Q: What is the target, and how does the starting design sit on it?

A: The target is a bacterial Activator of Hsp90 ATPase homologue 1/2-like C-terminal domain-containing protein, and the binder is an 85-residue minibinder. All structures and binding effects here are computed, and none has been tested experimentally.

Target: MSANIYQEVIIHSSPNSVYETLLNEQQFSEVTGGAPTKIVPEEGGHFSLFGGMIEGRTIELVANERIVQAWRAANWEPGVYSIAKFDIQTKGDETLLVFTHSGFPEEQKPHLEAGWHENYWLPLQKHLSE

Starting design: MSKIQVIRIGKGGDDDFFSITKYPDGRVVVVLDPDPDYEPTEEQKELIKEGLEVLKEEIKELRSEKAKKRLTESYEILKELAKKQ

Structure prediction before any mutation:
Amino acid sequence: MSANIYQEVIIHSSPNSVYETLLNEQQFSEVTGGAPTKIVPEEGGHFSLFGGMIEGRTIELVANERIVQAWRAANWEPGVYSIAKFDIQTKGDETLLVFTHSGFPEEQKPHLEAGWHENYWLPLQKHLSE
Amino acid sequence: MSKIQVIRIGKGGDDDFFSITKYPDGRVVVVLDPDPDYEPTEEQKELIKEGLEVLKEEIKELRSEKAKKRLTESYEILKELAKKQ
Repeated sequence: MSANIYQEVIIHSSPNSVYETLLNEQQFSEVTGGAPTKIVPEEGGHFSLFGGMIEGRTIELVANERIVQAWRAANWEPGVYSIAKFDIQTKGDETLLVFTHSGFPEEQKPHLEAGWHENYWLPLQKHLSE
Repeated sequence: MSKIQVIRIGKGGDDDFFSITKYPDGRVVVVLDPDPDYEPTEEQKELIKEGLEVLKEEIKELRSEKAKKRLTESYEILKELAKKQ
């Protein structure tokens, strides 16, 4: 069985808003209810999210279209990173976010599958809805 | 008992960002900014060689020219690390 996670999410906002919210430390902090957030919004830039529970570096940025991150939970064995890919696409007046996550420890899959919805997509949708 | 193999190479601290992880099922994940002064063991050189193959394919999938350049530079550093005597 593949260790990959694949999710599609509709966000009632523009691709630009989704892209910027995921990369802006102030906006991302607001999405998470004010959790301490640091993001250097450039390729190679470090990030620390959810009060330091998630950390990593950005691998690739394509403005308004794609974010690829080396992404880990802080409690994973030191040096273990996974690859998170956010493909941000126009769908009518909305955004289709196509998300792929791979390379994580396989036992983490059920937790991560639910956690992306609970900690990323639902708060992001709420933040950007209206 | 199979174990995760991790090379974590760097000076420590916030700027240290190099690893290769191999899972028992054979998956290899490479995350990069290798330290060119690192001296890998012979076992680590073998994992680096596996990581080079993964990284080569990852570079082909990149859309950003800046990201391609950065990861290509990392590829060349890893290649030299695997050759060290």

The binder's three strands lie against target residues Pro78 to Tyr81 and Gly103 to Pro105. The loop between its two helices meets target Glu60 and Glu43. Binder Asp33, Glu61 and Arg63 form salt bridges with target Arg57, Lys85 and Asp87, respectively.

Q: The first candidate carries the binder mutation V31S. Val31, on the third strand, rests against target Ala70 and Tyr81. What happens?

A: Computed binding stays about level, so the starting design remains the running best. Serine keeps the Tyr81 contact but loses Ala70. Binder Leu32 picks up target Ile59, while binder Asp14 loses a backbone hydrogen bond to target His46. These changes may offset each other.

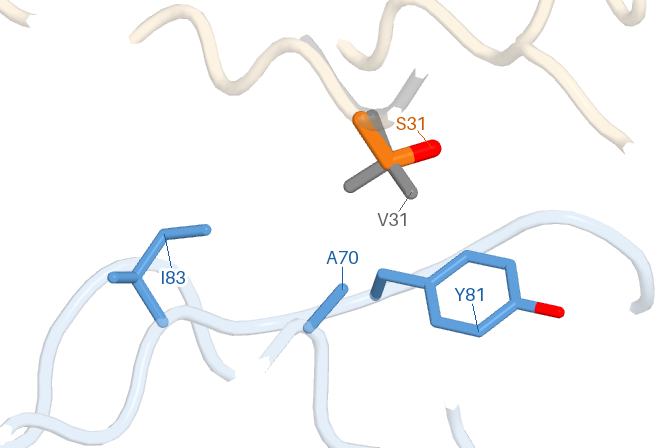
V31S beside target Ala70, Tyr81 and Ile83, with the old side chain gray, the new one orange and target residues blue. Only one of the repeated predictions is pictured each time, with dashes for its possible hydrogen bonds; the description keeps to bonds found in a majority of the models.

Q: What about E73K, on the second helix, where the glutamate has no steady target contact?

A: Computed binding goes up, and this becomes the running best. The lysine makes no steady contact either, but binder Arg63 gains a salt bridge to target Glu65, and binder Arg27 leaves target Ala3. The charge reversal may suit this acidic target from a distance.

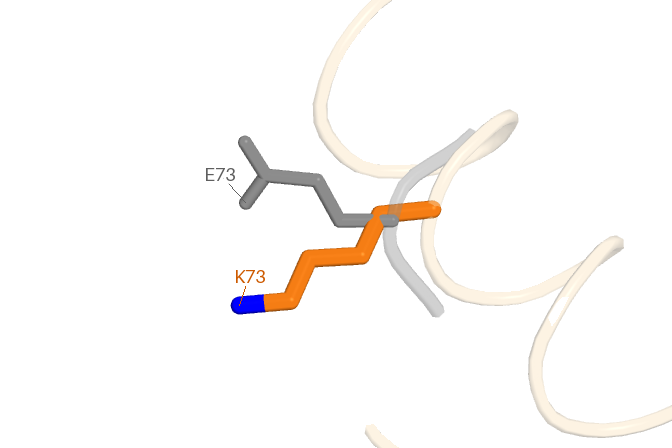
E73K, with no target residue near enough to draw.

Q: In the running best, the binder's loop residue Phe17 lies against target Tyr81. How does F17S fare?

A: It sends computed binding down. Serine only grazes target Arg57, and binder Arg63 loses its bridge to target Glu65. A small polar group probably cannot replace the broad contact between two aromatic rings.

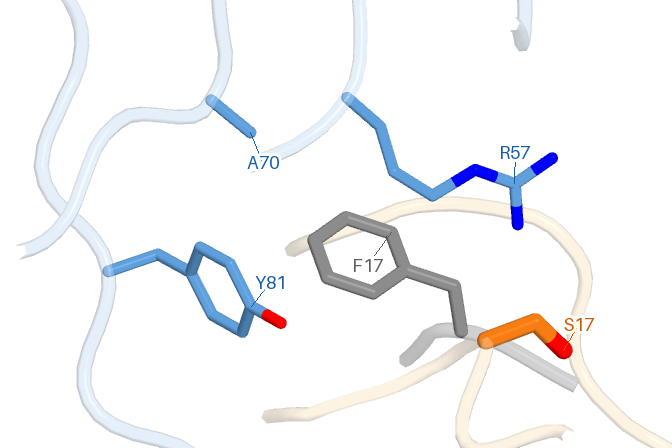
F17S with target Arg57, Ala70 and Tyr81.

Q: Suppose I7V, G12P and D16H come together. Ile7 is on the first strand, the others are in the following loop, and none steadily touches the target.

A: Computed binding hardly moves, and they are not kept. Pro12 settles against target Gly56 and Tyr81 and makes a backbone hydrogen bond to target Arg57, while Val7 and His16 stay clear. Binder Ser19 stops packing against target Gly79. Added contacts evidently need not improve a prediction.

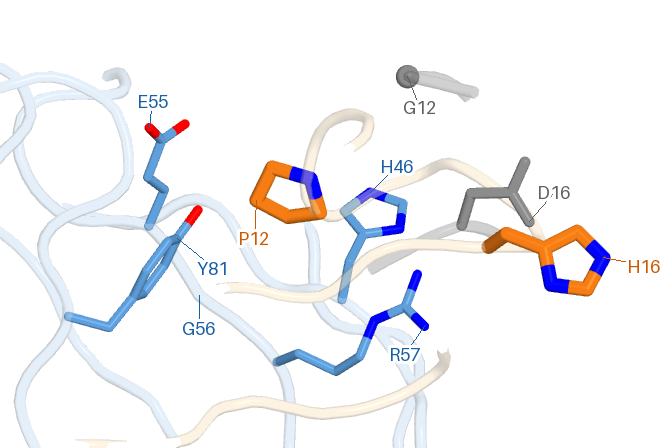
G12P and D16H near target His46, Gly56, Arg57 and Tyr81, with the old binder overlaid on the new pose.

Q: Ala67, early in the binder's second helix, sits against target Glu60. What does A67N do?

A: Computed binding goes down sharply, and the binder can no longer be placed reliably. The likely reason is that a methyl group fits here and a larger amide does not.

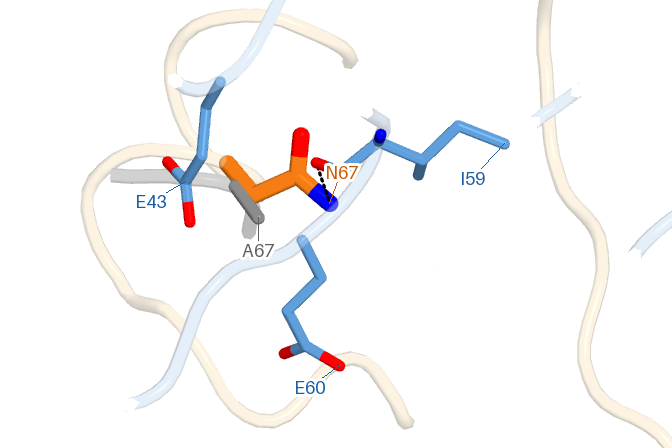
A67N with target Glu43, Ile59 and Glu60.

Q: And A67E, replacing that same alanine beside target Glu60?

A: Again computed binding falls a long way, with no trustworthy pose. Glutamate could be repelled by target Glu43 and Glu60, but since neutral asparagine also fares badly, crowding is the simpler shared explanation.

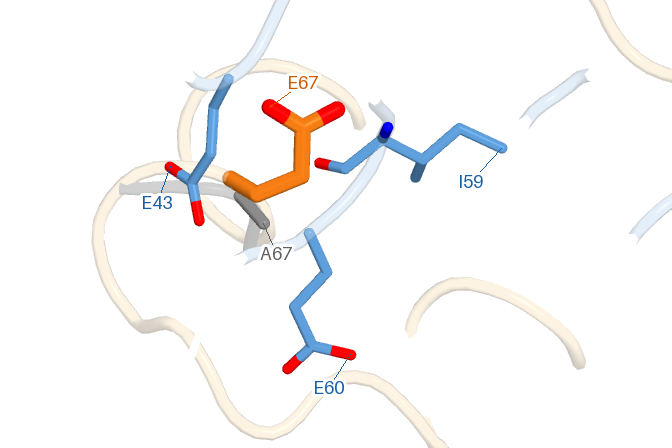
A67E among target Glu43, Ile59 and Glu60.

Q: Binder Arg63, between the helices, bridges to target Glu65 and Asp87. It also makes a backbone hydrogen bond to target Glu60 and lies against the like-charged target Arg66. What comes of R63D?

A: A large drop in computed binding, and the model settles on no convincing arrangement. Aspartate would put a negative charge between two acidic partners, which probably outweighs any attraction to Arg66.

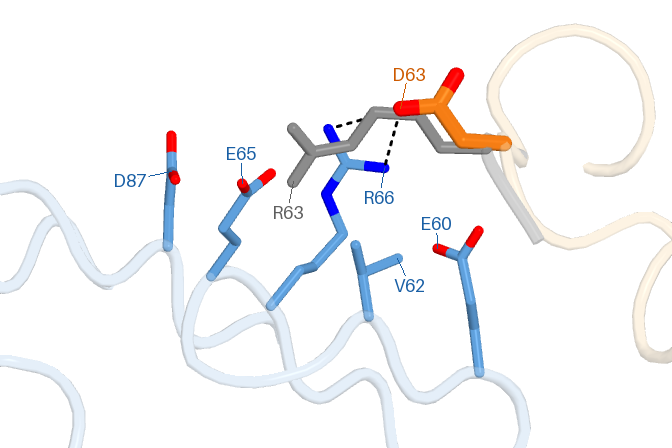
R63D with target Glu60, Glu65, Arg66 and Asp87.

Q: The next candidate combines R8H, A67I and R70K. Arg8, on the first strand, contacts target Pro78 and Gly79. On the second helix, Ala67 meets target Glu60 and Arg70 is close to target Arg57.

A: Computed binding goes down steeply. His8 hydrogen-bonds to the Pro78 backbone and still touches Gly79, Ile67 lies against target Glu43 and Ile59, and Lys70 has no steady partner. Binder Ser64 and Lys66 lose contacts with Glu43, and binder Asp33 loses its bridge to Arg57. Crowding at 67 would fit the earlier candidates, though this one cannot isolate it.

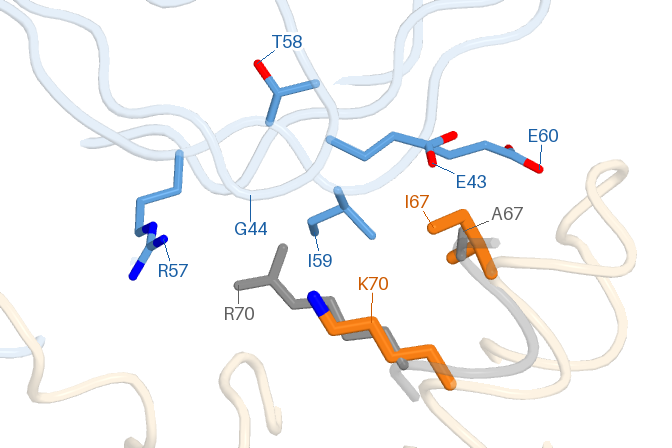
A67I and R70K near target Glu43, Arg57, Ile59 and Glu60.

Q: What of R70E alone, given that binder Arg70 sits near another positive charge, target Arg57?

A: Computed binding goes down. The like-charge pairing disappears, but the glutamate forms no salt bridge or other steady contact. The contacts do not explain the loss; extra negative charge may be unwelcome near target Glu43.

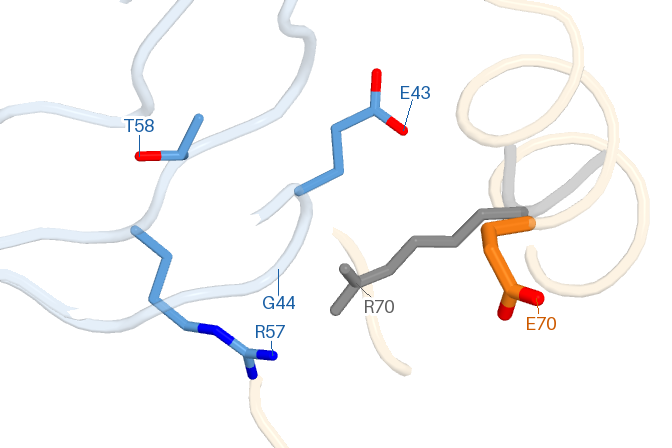
R70E with target Glu43, Gly44, Arg57 and Thr58.

Q: Consider V29P, D33F and E61D. Val29, on the third strand, touches target Ile83 and Gly103. Loop residue Asp33 pairs with target Arg57, and Glu61, on the first helix, with target Lys85.

A: Together they take computed binding far down. Pro29 keeps only Gly103, and Phe33 leans on target Gly44 and Arg57 without a salt bridge. Asp61 bridges to both Lys85 and target Arg66, while binder Arg63 loses target Glu65. Proline lacks the backbone NH used in strand pairing and may distort the sheet, but the individual effects are unresolved.

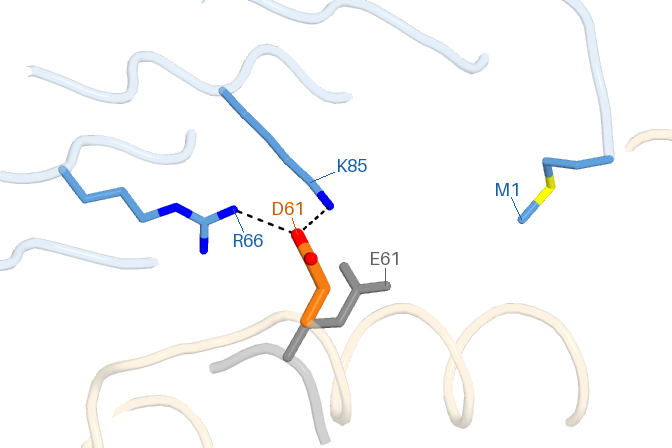
E61D with target Met1, Arg66 and Lys85.

Q: How about R8V, D15P and S19Q? Arg8 contacts target Pro78 and Gly79, and loop residue Asp15 brushes target Arg57. Ser19, on the second strand, rests on Gly79 and hydrogen-bonds to its backbone.

A: Computed binding drops heavily, and the binder shifts position. Val8 just reaches target Ile59 and Ala70, while Pro15 and Gln19 hold nothing steadily. Binder Ile7 and Ile9 move onto target Tyr81, and binder Tyr23 loses target Gly103. The original fit of the sheet seems disrupted, with no single mutation clearly responsible.

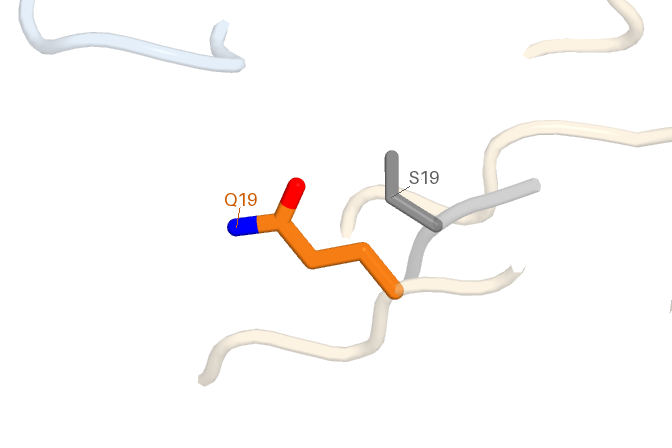
S19Q, with the old binder overlaid on the new pose and no target residue in drawing range.

Q: What if S19Q comes with V6I and E39N? Ser19 and the first strand's Val6 both touch target Gly79, and loop residue Glu39 has no steady partner.

A: Down goes computed binding, though less severely. Gln19 keeps the hydrogen bond and packing at Gly79, Ile6 additionally reaches target Glu77, and Asn39 stays free. Farther off, binder Val29 loses target Gly103 and binder Leu71 loses target Ile59. The larger side chains may prop the sheet away from the target.

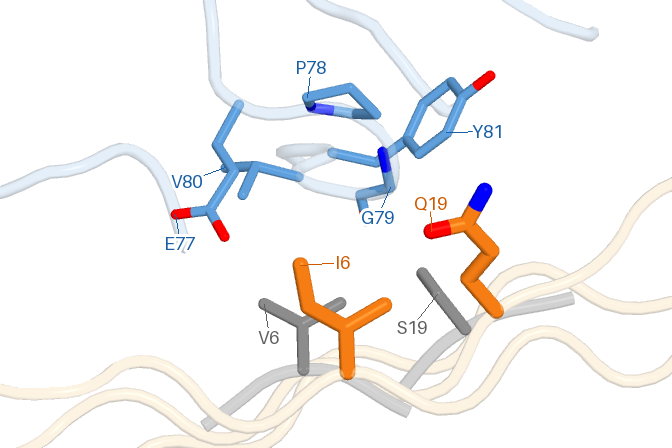
V6I and S19Q beside target Glu77 through Tyr81.

Q: Next are Q5K, on the first strand, and G12P and L32G, both in loops. None of the old residues has a steady target contact.

A: Computed binding goes up, and all three join E73K in the running best. The new residues make no steady contacts either, but binder Arg27 regains target Ala3, and binder Ala67 makes a backbone hydrogen bond to target Glu43. Added positive charge or altered loop shape could be responsible, and no mutation can be credited alone.

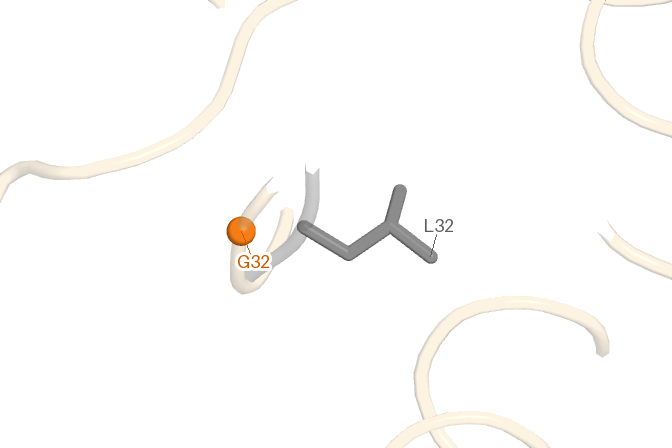
L32G, with no target residue close enough to show.

Q: Does V28I matter? Val28 is on the third strand, without a steady target contact.

A: Computed binding is essentially unchanged, so valine stays. Isoleucine also makes no steady contact, and binder Arg27 slips off target Ala3. This side chain probably faces away from the interface.

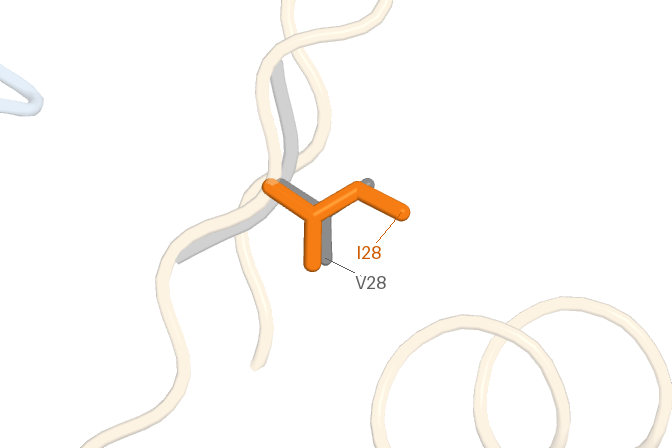
V28I, with no target residue within drawing range.

Q: Glu58, on the binder's first helix, only skims target Ile83. What follows from E58R?

A: Computed binding goes down by a wide margin. Arginine packs more fully against Ile83 and binder Thr21 gains a hydrogen bond to the target Gly79 backbone, but binder Arg63 loses its bridge to target Asp87. These changes hardly explain so large a fall. Added positive charge is evidently not favored everywhere.

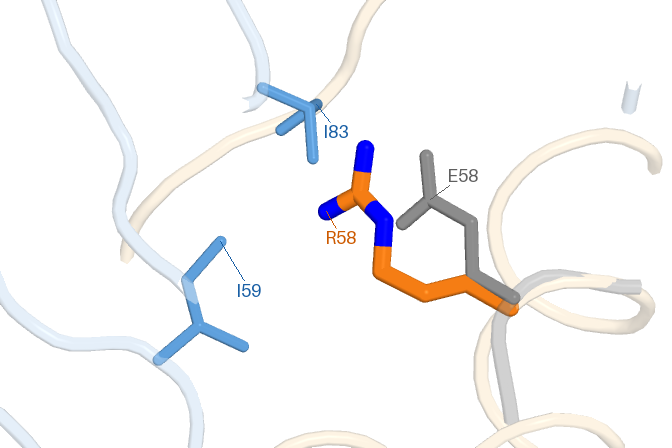
E58R with target Ile59 and Ile83.

Q: And I9S, on the first strand, where isoleucine has no steady hold on the target?

A: Computed binding rises, making this the running best. Ser9 has no steady contact itself, but binder Pro12 now rests on target Gly56 and forms a backbone hydrogen bond to target Arg57. Binder Ser19 loses its packing on target Gly79, and binder Ala67 its bond to target Glu43. The smaller residue may let the loop settle closer, although similar Pro12 contacts brought no predicted gain earlier.

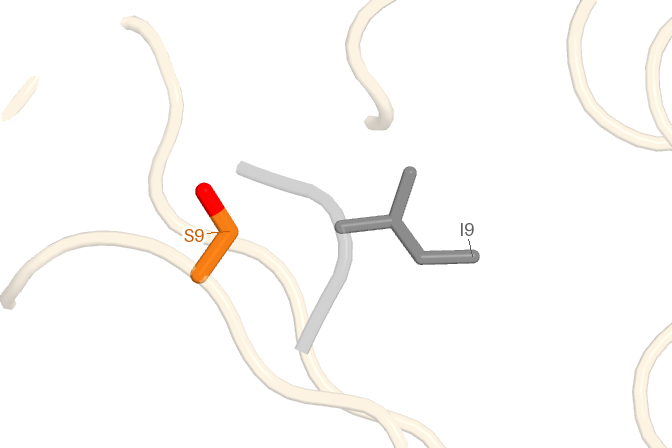
I9S, with the old binder overlaid on the new pose and no target residue near enough to draw.

Q: Ser64, between the helices, hydrogen-bonds to target Glu43, and it both touches target Glu60 and bonds to it through the backbone. What does S64Y do?

A: It brings computed binding down drastically and leaves the pose undetermined. Tyrosine has a hydroxyl too, but its ring probably cannot fit where serine does.

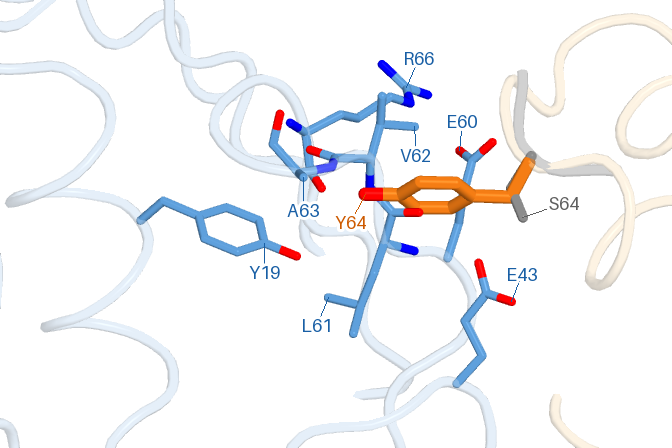
S64Y overlaid on the earlier design's pose, near target Tyr19, Glu43, Glu60 and Arg66.

Q: Tyr23, on the second strand, covers target Gly103, Phe104 and Pro105 and hydrogen-bonds to the Gly103 backbone. How does Y23K fare?

A: Computed binding goes down greatly. Lysine bonds to the backbones of target Tyr81 and Gly103 but loses Phe104 and Pro105, and binder Pro12 leaves target Gly56 and Arg57. A flexible chain seems a poor substitute for a flat ring here, even with an extra hydrogen bond.

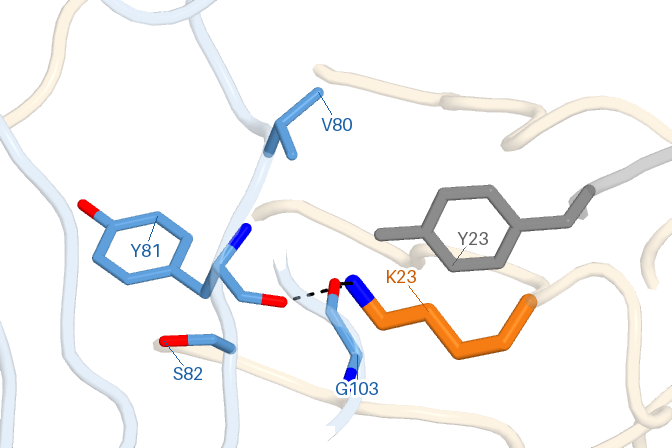
Y23K near target Val80, Tyr81, Ser82 and Gly103, with the old binder overlaid on the new pose.

Q: Which design comes out best overall?

A: The one carrying Q5K, I9S, G12P, L32G and E73K. Its computed binding is far above that of the start, and its interface is confidently predicted. Of the five new residues, only Pro12 steadily touches the target.

Final design: MSKIKVIRSGKPGDDDFFSITKYPDGRVVVVGDPDPDYEPTEEQKELIKEGLEVLKEEIKELRSEKAKKRLTKSYEILKELAKKQ

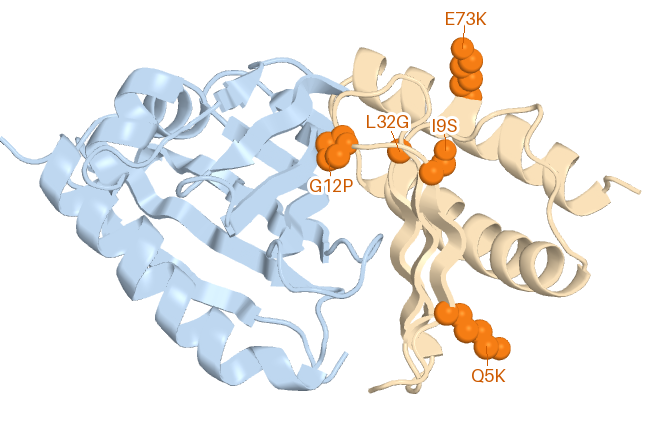
The final complex, with the target pale blue, the binder pale orange and side chains that differ from the start as orange spheres.

Q: So what does this target want from a binder?

A: The predictions favor aromatic rings at binder positions 17 and 23, against target Tyr81 and the Gly103 to Pro105 loop. Beside target Glu43 and Glu60, they favor a small hydrogen-bonding serine at 64 and alanine at 67, with arginine at 63 reaching toward target Glu65. Keeping binder Val6, Arg8 and Ser19 at target Gly79, binder Val29 at target Ile83 and binder Asp33 at target Arg57 also looks sensible, though these change only in combinations.

They disfavor bulk at binder positions 64 and 67, acids at 63 and 70, and arginine at 58. The predicted gains come from leaving the main contacts in place and adjusting residues outside them, such as serine at 9 and lysine at 73.